User: Which surface of bacterial arsenate reductase does this 75-residue minibinder cover?

Target: MKATIYHNPNCGTSRKTLEILRNGGAEVRVIEYLKTPPSREELMRLYERGGITPREGLRAKEALARELGLTDPDVADGAILDAMMEHPILIQRPLVETEKGVKLCRPQDEVRELL

Starting binder: GRKRYSVEEAEELALRVLREKEIEFNPEEIKRRRSGRLTVFHLKARSKDGKEKVNVLAMLKDGRLKIYINRRRLR

Here is the predicted structure of the unmutated complex.
Amino acid sequence: MKATIYHNPNCGTSRKTLEILRNGGAEVRVIEYLKTPPSREELMRLYERGGITPREGLRAKEALARELGLTDPDVADGAILDAMMEHPILIQRPLVETEKGVKLCRPQDEVRELL
Amino acid sequence: GRKRYSVEEAEELALRVLREKEIEFNPEEIKRRRSGRLTVFHLKARSKDGKEKVNVLAMLKDGRLKIYINRRRLR
């Protein structure tokens, strides 16, 4: 089974999710999204496939999210997505895609549903 | 090709769009935020008839402006 993980190696949840994928025998493609961010279109495709809104994909704990006003629940999803394109640190991780679907694997055990 | 806006031009355009959409706002309540090359104008407003809450966020990067408007009906 092939898997793609949008990974941050400095994030414990992201590392544990990757470990679960590899122990499950998946052929894993690792994308360090802070270095190689997805395009707007790719991120939208992933969120749509996973039933994930841009707001659900926002790393709201980042100070930058509050500084840009994105934590206001009435801010439109398109604004959140465009802010992620400018500042990939705003993208919540890990995001995982397999033939079974897309999930935001927080906690990491969510990834087991994609195996 | 594309029209490029200064910060002042972008704000003026955003305000014009709001007036055309019958959104009532106070210009002094517009919050301007900056991070790197991104400028954000953020405003909470009401529709002219008072029946909707309106959240406006406009993003200016490298002279290109995008405006996001979310409207919700009040009870």

Advisor: Its four strands lie across two target helices and the loop between them. The target surface is acidic, with Glu67, Asp72, Asp74, Asp82 and Glu86 around the nonpolar Leu68, Val75, Ala79 and Ala83. Every structure and binding outcome here is computed, and none is measured.

User: Characterise the binding outcome of Ser35→Ala in the binder.

Advisor: Improved binding is predicted. Ser35, on strand 1, only grazes the target's Leu64, Leu68 and His87. Alanine settles against Leu68 and His87, and its backbone hydrogen-bonds to His87. Binder Met59 also reaches target Asp82. A methyl group probably suits this leucine-lined spot better than a hydroxyl. This design becomes the baseline, the best so far, on which further mutations are made.

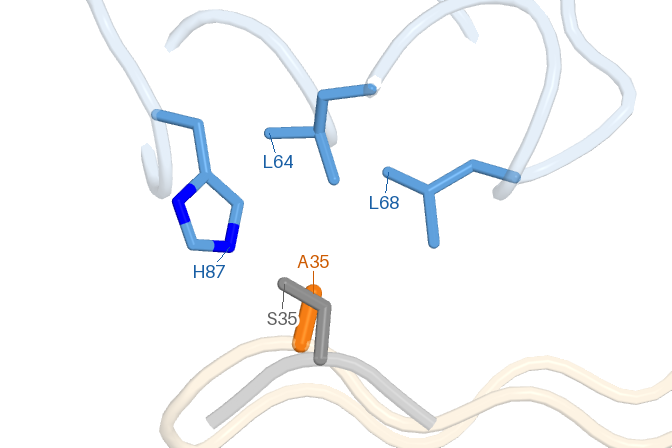
Ser35→Ala, with the old side chain in gray, the new one in orange, and target Leu64, Leu68 and His87 in blue. Each close-up shows one of several predicted models, with close polar atoms joined by dashes; only those that persist from model to model count as bonds in the text.

User: Does Ala35→Met make a better or a worse binder?

Advisor: A far worse one, by prediction. Alanine fits against the target's Leu68 and His87, whereas the methionine design cannot be placed reliably. The longer side chain may simply lack room. Ala35 stays.

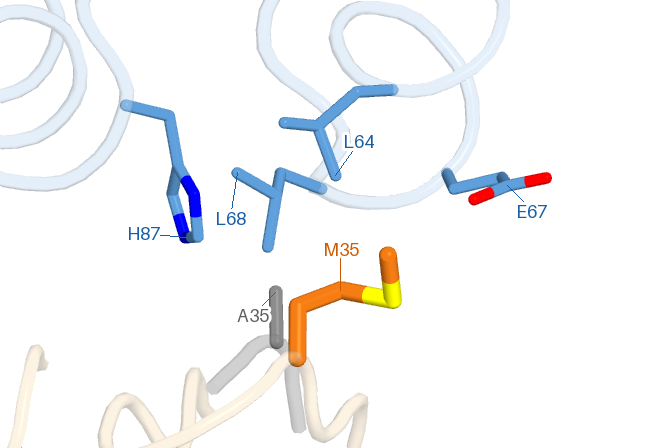
Ala35→Met beside target Leu64, Glu67, Leu68 and His87.

User: Which direction does binding move with Ala14→Leu/Arg33→Val/Leu57→Val?

Advisor: Upward, as modelled. Binder position 14, in helix 1, has no consistent target contact before or after. On strand 1, Val33 still touches target Leu68 but lacks arginine's hydrogen bond to the target's Glu67 backbone. On strand 3, Val57 covers target Val75 and Ala79, as leucine does.

Binder His42 leaves target Asp72, takes over the Glu67 bond and meets Leu68, while binder Lys44 draws against Asp72. The binder's Asn55 loses its bond to Asp72, and its Met59 leaves target Asp82. No mutation can be credited alone, and all three enter the baseline.

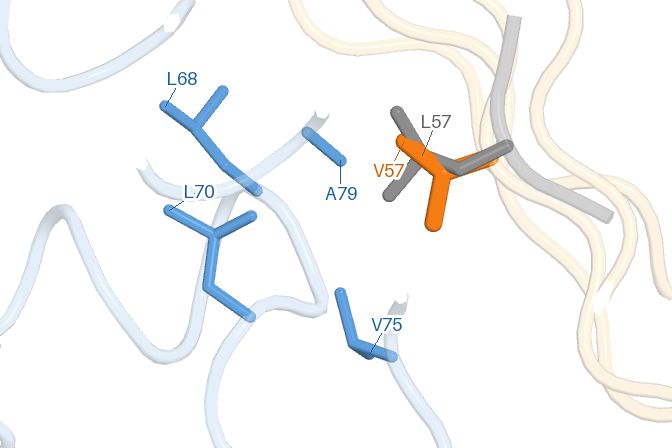
Leu57→Val among target Leu68, Leu70, Val75 and Ala79.

User: What is the binding outcome of Ala35→Val?

Advisor: Impaired binding is expected. Valine preserves alanine's contact and backbone bond with target His87 and also touches target Leu64. Despite the added contact, its branched shape may fit less comfortably, and the baseline keeps alanine.

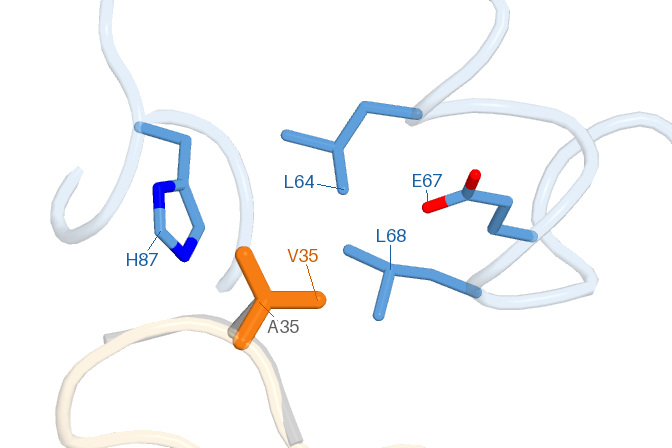
Ala35→Val beside target Leu64, Glu67, Leu68 and His87.

User: Is the binder better or worse with Asn55→Asp/Lys66→Glu/Tyr68→Arg?

Advisor: Much worse in the prediction, with no dependable bound arrangement. In the baseline, Asn55 on strand 3 touches target Asp74 and Val75. On strand 4, Lys66 forms a salt bridge with target Asp82, and Tyr68 lies over the neighboring surface. New carboxylates could be repelled by this acidic face, but their effect cannot be separated from the loss of tyrosine. None is kept.

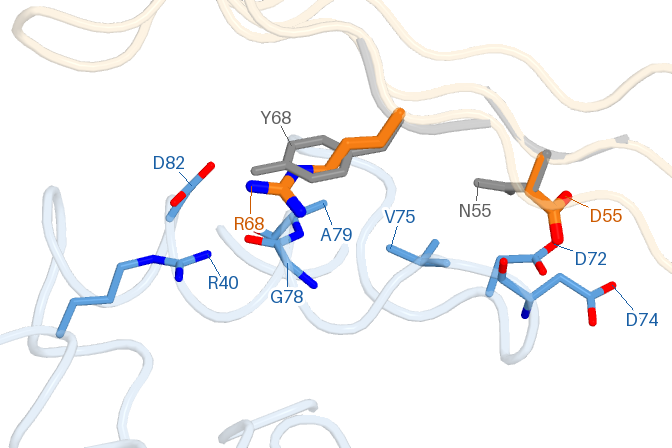
Tyr68→Arg/Asn55→Asp laid onto the earlier design's pose, near target Asp72, Asp74, Val75, Ala79 and Asp82.

User: Which way does binding go with Tyr68→Arg alone?

Advisor: Sharply downward, by prediction. Tyrosine covers the target's Ala76, Gly78, Ala79 and Asp82 and hydrogen-bonds to Asp82. With arginine, no convincing complex emerges, so a complementary charge apparently cannot replace the ring. Tyrosine stays.

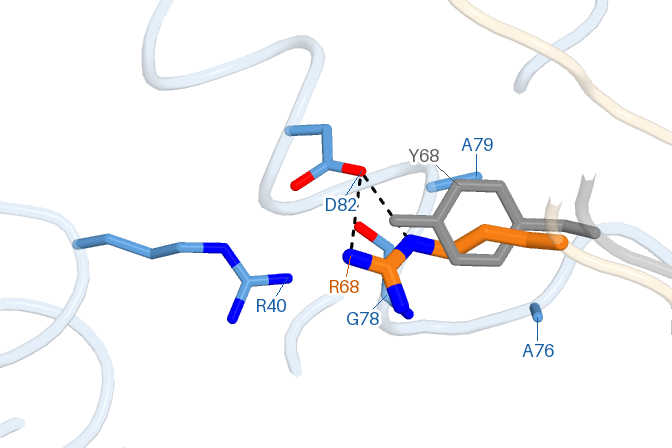
Tyr68→Arg with target Arg40, Ala76, Gly78, Ala79 and Asp82.

User: Characterise binding after Met59→Phe.

Advisor: Computed binding is severely impaired. Methionine, on strand 3, touches target Ala79, and phenylalanine extends to Asp82 and Ala83 as well. However, binder His42 loses target Glu67 and Leu68, and binder Lys44 sits less closely against target Asp72. The rigid ring may prop the sheet out of position. The baseline stands.

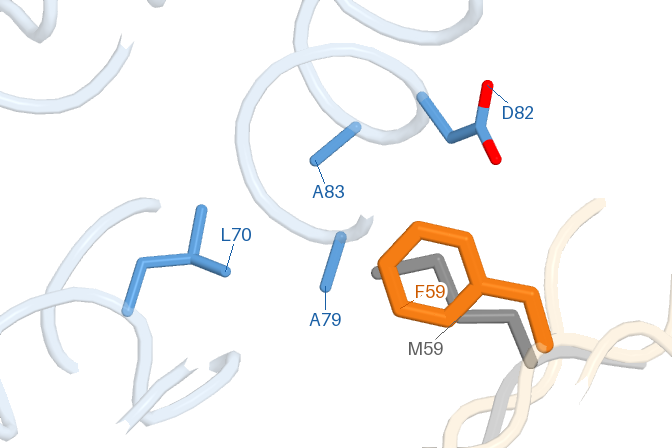
Met59→Phe facing target Leu70, Ala79, Asp82 and Ala83.

User: Does Tyr68→Ala give a better or a worse binder?

Advisor: A far worse binder is predicted. A methyl cannot span the target from Ala76 to Asp82 or supply tyrosine's hydrogen bond, and the design finds no reliable placement. As with arginine, losing the ring is a plausible cause, and the mutation is dropped.

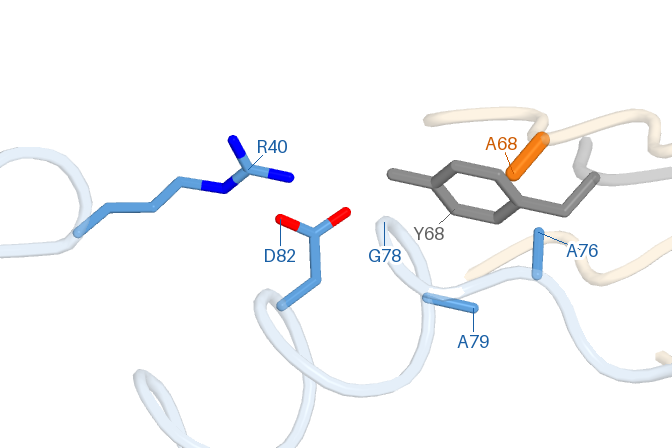
Tyr68→Ala with target Arg40, Ala76, Gly78, Ala79 and Asp82.

User: Where does binding move with Ala35→Arg/Asn70→Met/Arg72→Glu?

Advisor: Steeply downward, as computed. Binder Arg35 keeps the backbone bond to target His87, touches Leu64 and Leu68, and pairs with Glu67. On strand 4, Met70 touches target Ala76 in place of asparagine's bond to the Asp74 backbone, while Glu72 turns a salt bridge with target Asp74 into a meeting of negative charges.

Despite new contacts elsewhere, binder Val33 and His42 both lose target Leu68. Repulsion and bulk at position 35 are plausible causes, though this design isolates neither. It is set aside.

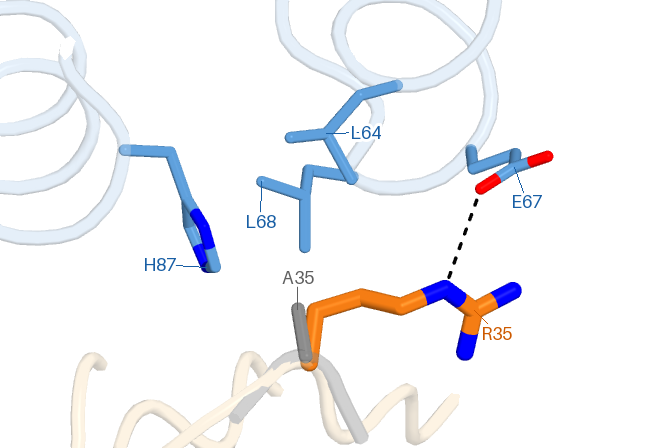
Ala35→Arg beside target Leu64, Glu67, Leu68 and His87.

User: Describe the binding outcome of His42→Tyr.

Advisor: Predicted binding is essentially unchanged. Either ring on strand 2 hydrogen-bonds to the target's Glu67 backbone and rests on Leu68 and Gly69, which probably explains the tolerance. Binder Lys44 eases away from target Asp72. The baseline retains histidine.

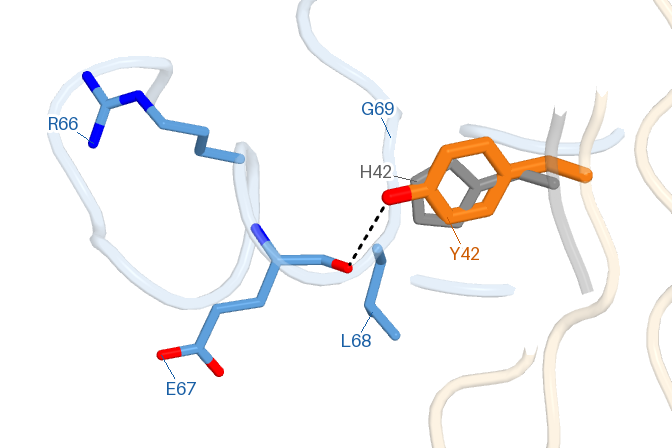
His42→Tyr against target Arg66, Glu67, Leu68 and Gly69.

User: Would Lys61→Glu make the binder better or worse?

Advisor: Far worse, as modelled. Lysine, on strand 3, forms a salt bridge with target Glu86. Glutamate still touches that residue but presumably repels it. Binder Val57 also loses target Ala79, and new backbone bonds between strand 4 and the target loop do not compensate. Lysine stays.

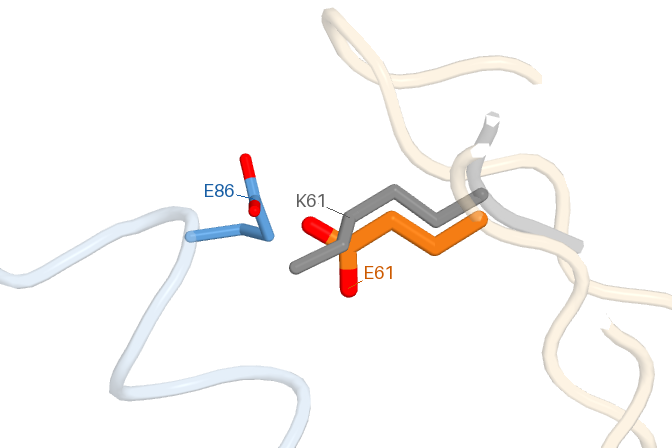
Lys61→Glu next to target Glu86.

User: Which direction does binding take with Lys61→Ser?

Advisor: Neither; the prediction stays about flat. Serine replaces the salt bridge to target Glu86 with a hydrogen bond, while binder His42 shifts from target Glu67 and Leu68 to Asp72. This suggests that glutamate's penalty comes from adding negative charge more than from removing positive charge. The baseline is unchanged.

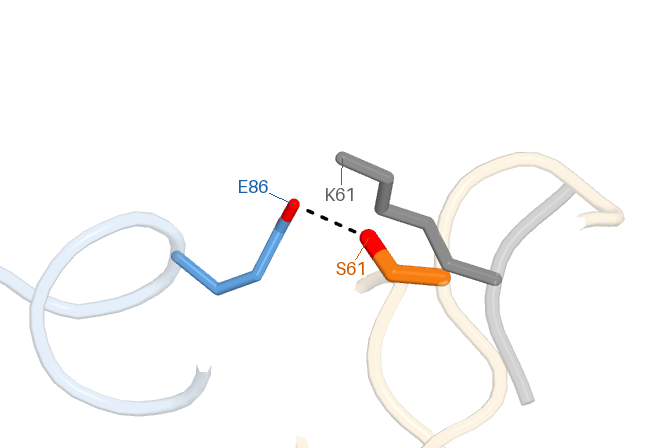
Lys61→Ser next to target Glu86.

User: Characterise the outcome of Asn70→Gln.

Advisor: Roughly unchanged binding is expected. Glutamine stays against target Asp74 but loses the bond to its backbone, and binder Met59 gains target Ala83. That hydrogen bond seems dispensable here, but with no clear gain, asparagine remains.

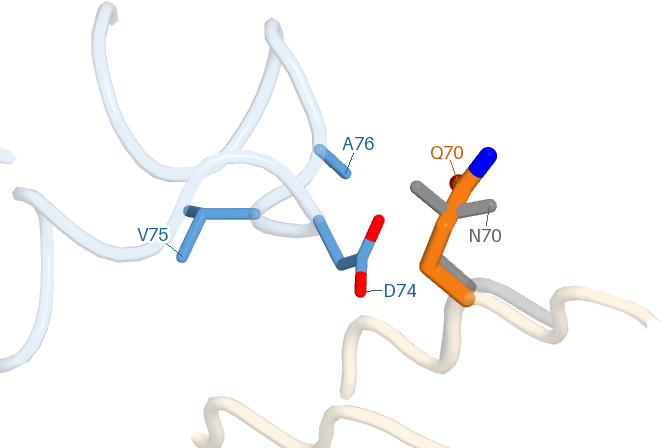
Asn70→Gln along target Asp74, Val75 and Ala76.

User: Is His42→Trp/Val57→Leu/Asn70→Phe a better or a worse binder?

Advisor: A much worse one, the prediction says. Binder Trp42 keeps histidine's contacts, and Phe70 spreads over target Asp74, Val75 and Ala76 without the backbone bond. Binder Leu57, though larger than valine, only brushes target Val75 and Ala79, and binder Tyr68 loses target Ala76. The combined bulk may hold the sheet away, but no single mutation can be blamed. None carries forward.

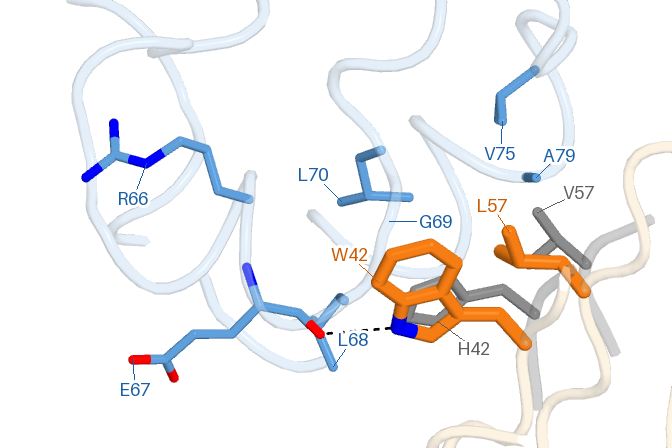
His42→Trp/Val57→Leu with target Glu67, Leu68, Gly69, Val75 and Ala79.

User: Which way does binding move with Asn55→Arg?

Advisor: Upward, by prediction. Arginine keeps asparagine's contacts with target Asp74 and Val75, and also reaches Asp72 to form a salt bridge, although binder Lys44 lies less snugly there. A long, positive side chain seems well matched to this acidic loop. This design becomes the baseline.

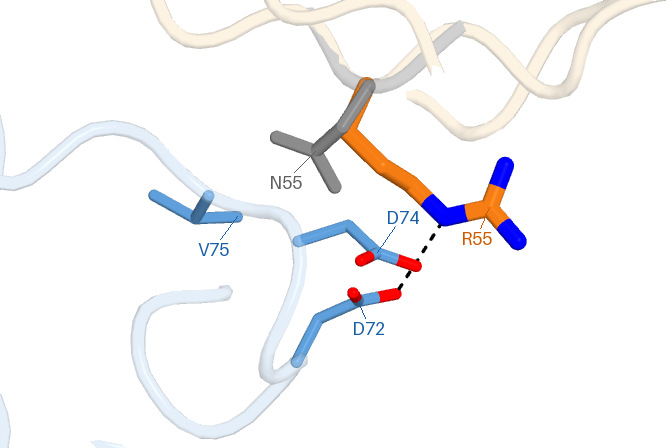
Asn55→Arg facing target Asp72, Asp74 and Val75.

User: What binding outcome follows Tyr68→Phe?

Advisor: Modelled binding is about the same. Phenylalanine loses contact with target Ala76 and the hydrogen bonds to Asp82 and the Gly78 backbone, yet still covers Gly78, Ala79 and Asp82. Set beside arginine and alanine, this suggests that the ring matters more than the hydroxyl, probably because it can lie flat over small residues. The baseline keeps tyrosine.

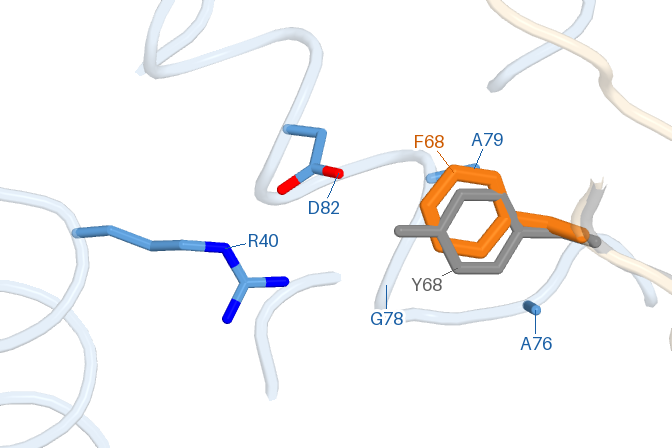
Tyr68→Phe with target Arg40, Ala76, Gly78, Ala79 and Asp82.

User: Does Lys53→Tyr make a better or a worse binder?

Advisor: Neither; it is predicted to stay comparable. This strand 3 position gives up a salt bridge with target Asp74, but tyrosine leans on that residue and hydrogen-bonds to target Asp72. Binder Arg55 also gains a bond to the target's Gly69 backbone. The exchange appears even, and lysine stays.

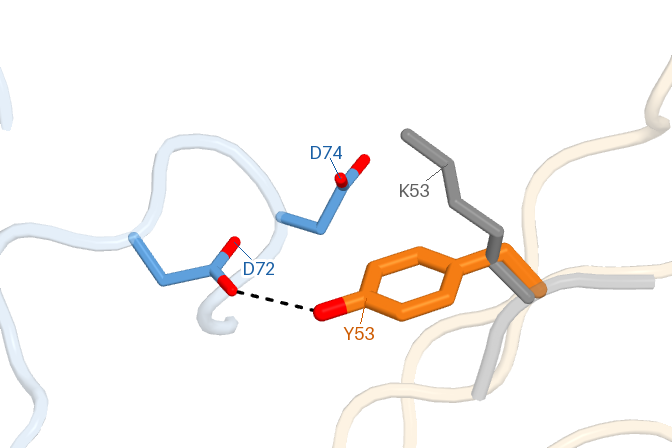
Lys53→Tyr near target Asp72 and Asp74.

User: Which direction does binding move with Lys44→Leu?

Advisor: Downward, as computed. Lysine, on strand 2, forms a salt bridge with target Asp72, whereas leucine makes no lasting target contact. The lost charge pair is the likely cost, so lysine remains.

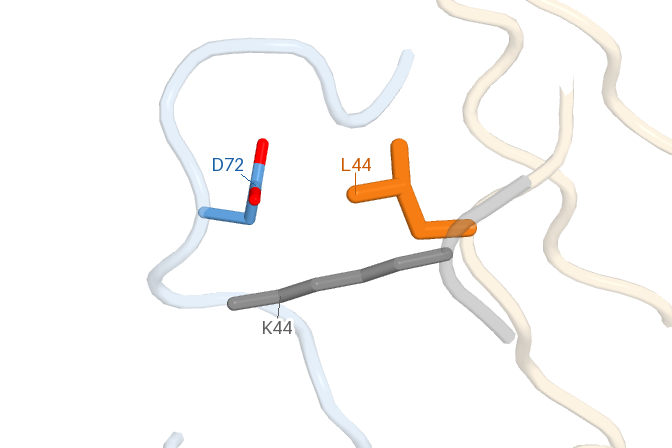
Lys44→Leu near target Asp72.

User: Which design is best overall?

Advisor: The one carrying Ala14→Leu/Arg33→Val/Ser35→Ala/Asn55→Arg/Leu57→Val. It is predicted to bind far better than the starting binder, and its interface is modelled with confidence.

Final binder: GRKRYSVEEAEELLLRVLREKEIEFNPEEIKRVRAGRLTVFHLKARSKDGKEKVRVVAMLKDGRLKIYINRRRLR

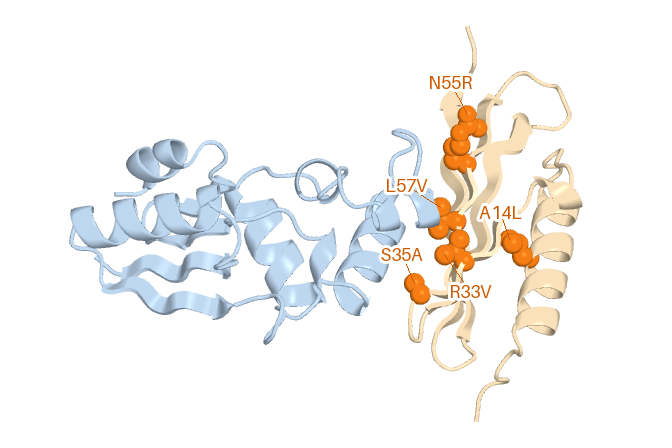
The whole final complex, with the target pale blue, the binder pale orange, and side chains that differ from the start as orange spheres.

User: What does this target want from a binder?

Advisor: The predictions favor a closely fitting sheet with positive charges facing the acidic loop. For fit, they favor alanine at binder position 35 against target His87, and tyrosine or phenylalanine at 68 over target Gly78 and Ala79. Histidine or tyrosine serves at 42, beside target Glu67 and Leu68. Binder Val57 and Met59 cover target Val75, Ala79 and Ala83, though valine's own contribution is not isolated.

For charge, they favor binder Arg55 and Lys44 at target Asp72. The binder's Lys53, Arg72, Lys66 and Lys61 also pair with target acids, although tyrosine at 53 or serine at 61 does about as well.

They disfavor side chains bulkier than alanine at binder position 35, phenylalanine at 59, leucine at 44 and loss of the ring at 68. They also weigh against acids facing the target's carboxylates, most clearly at binder position 61.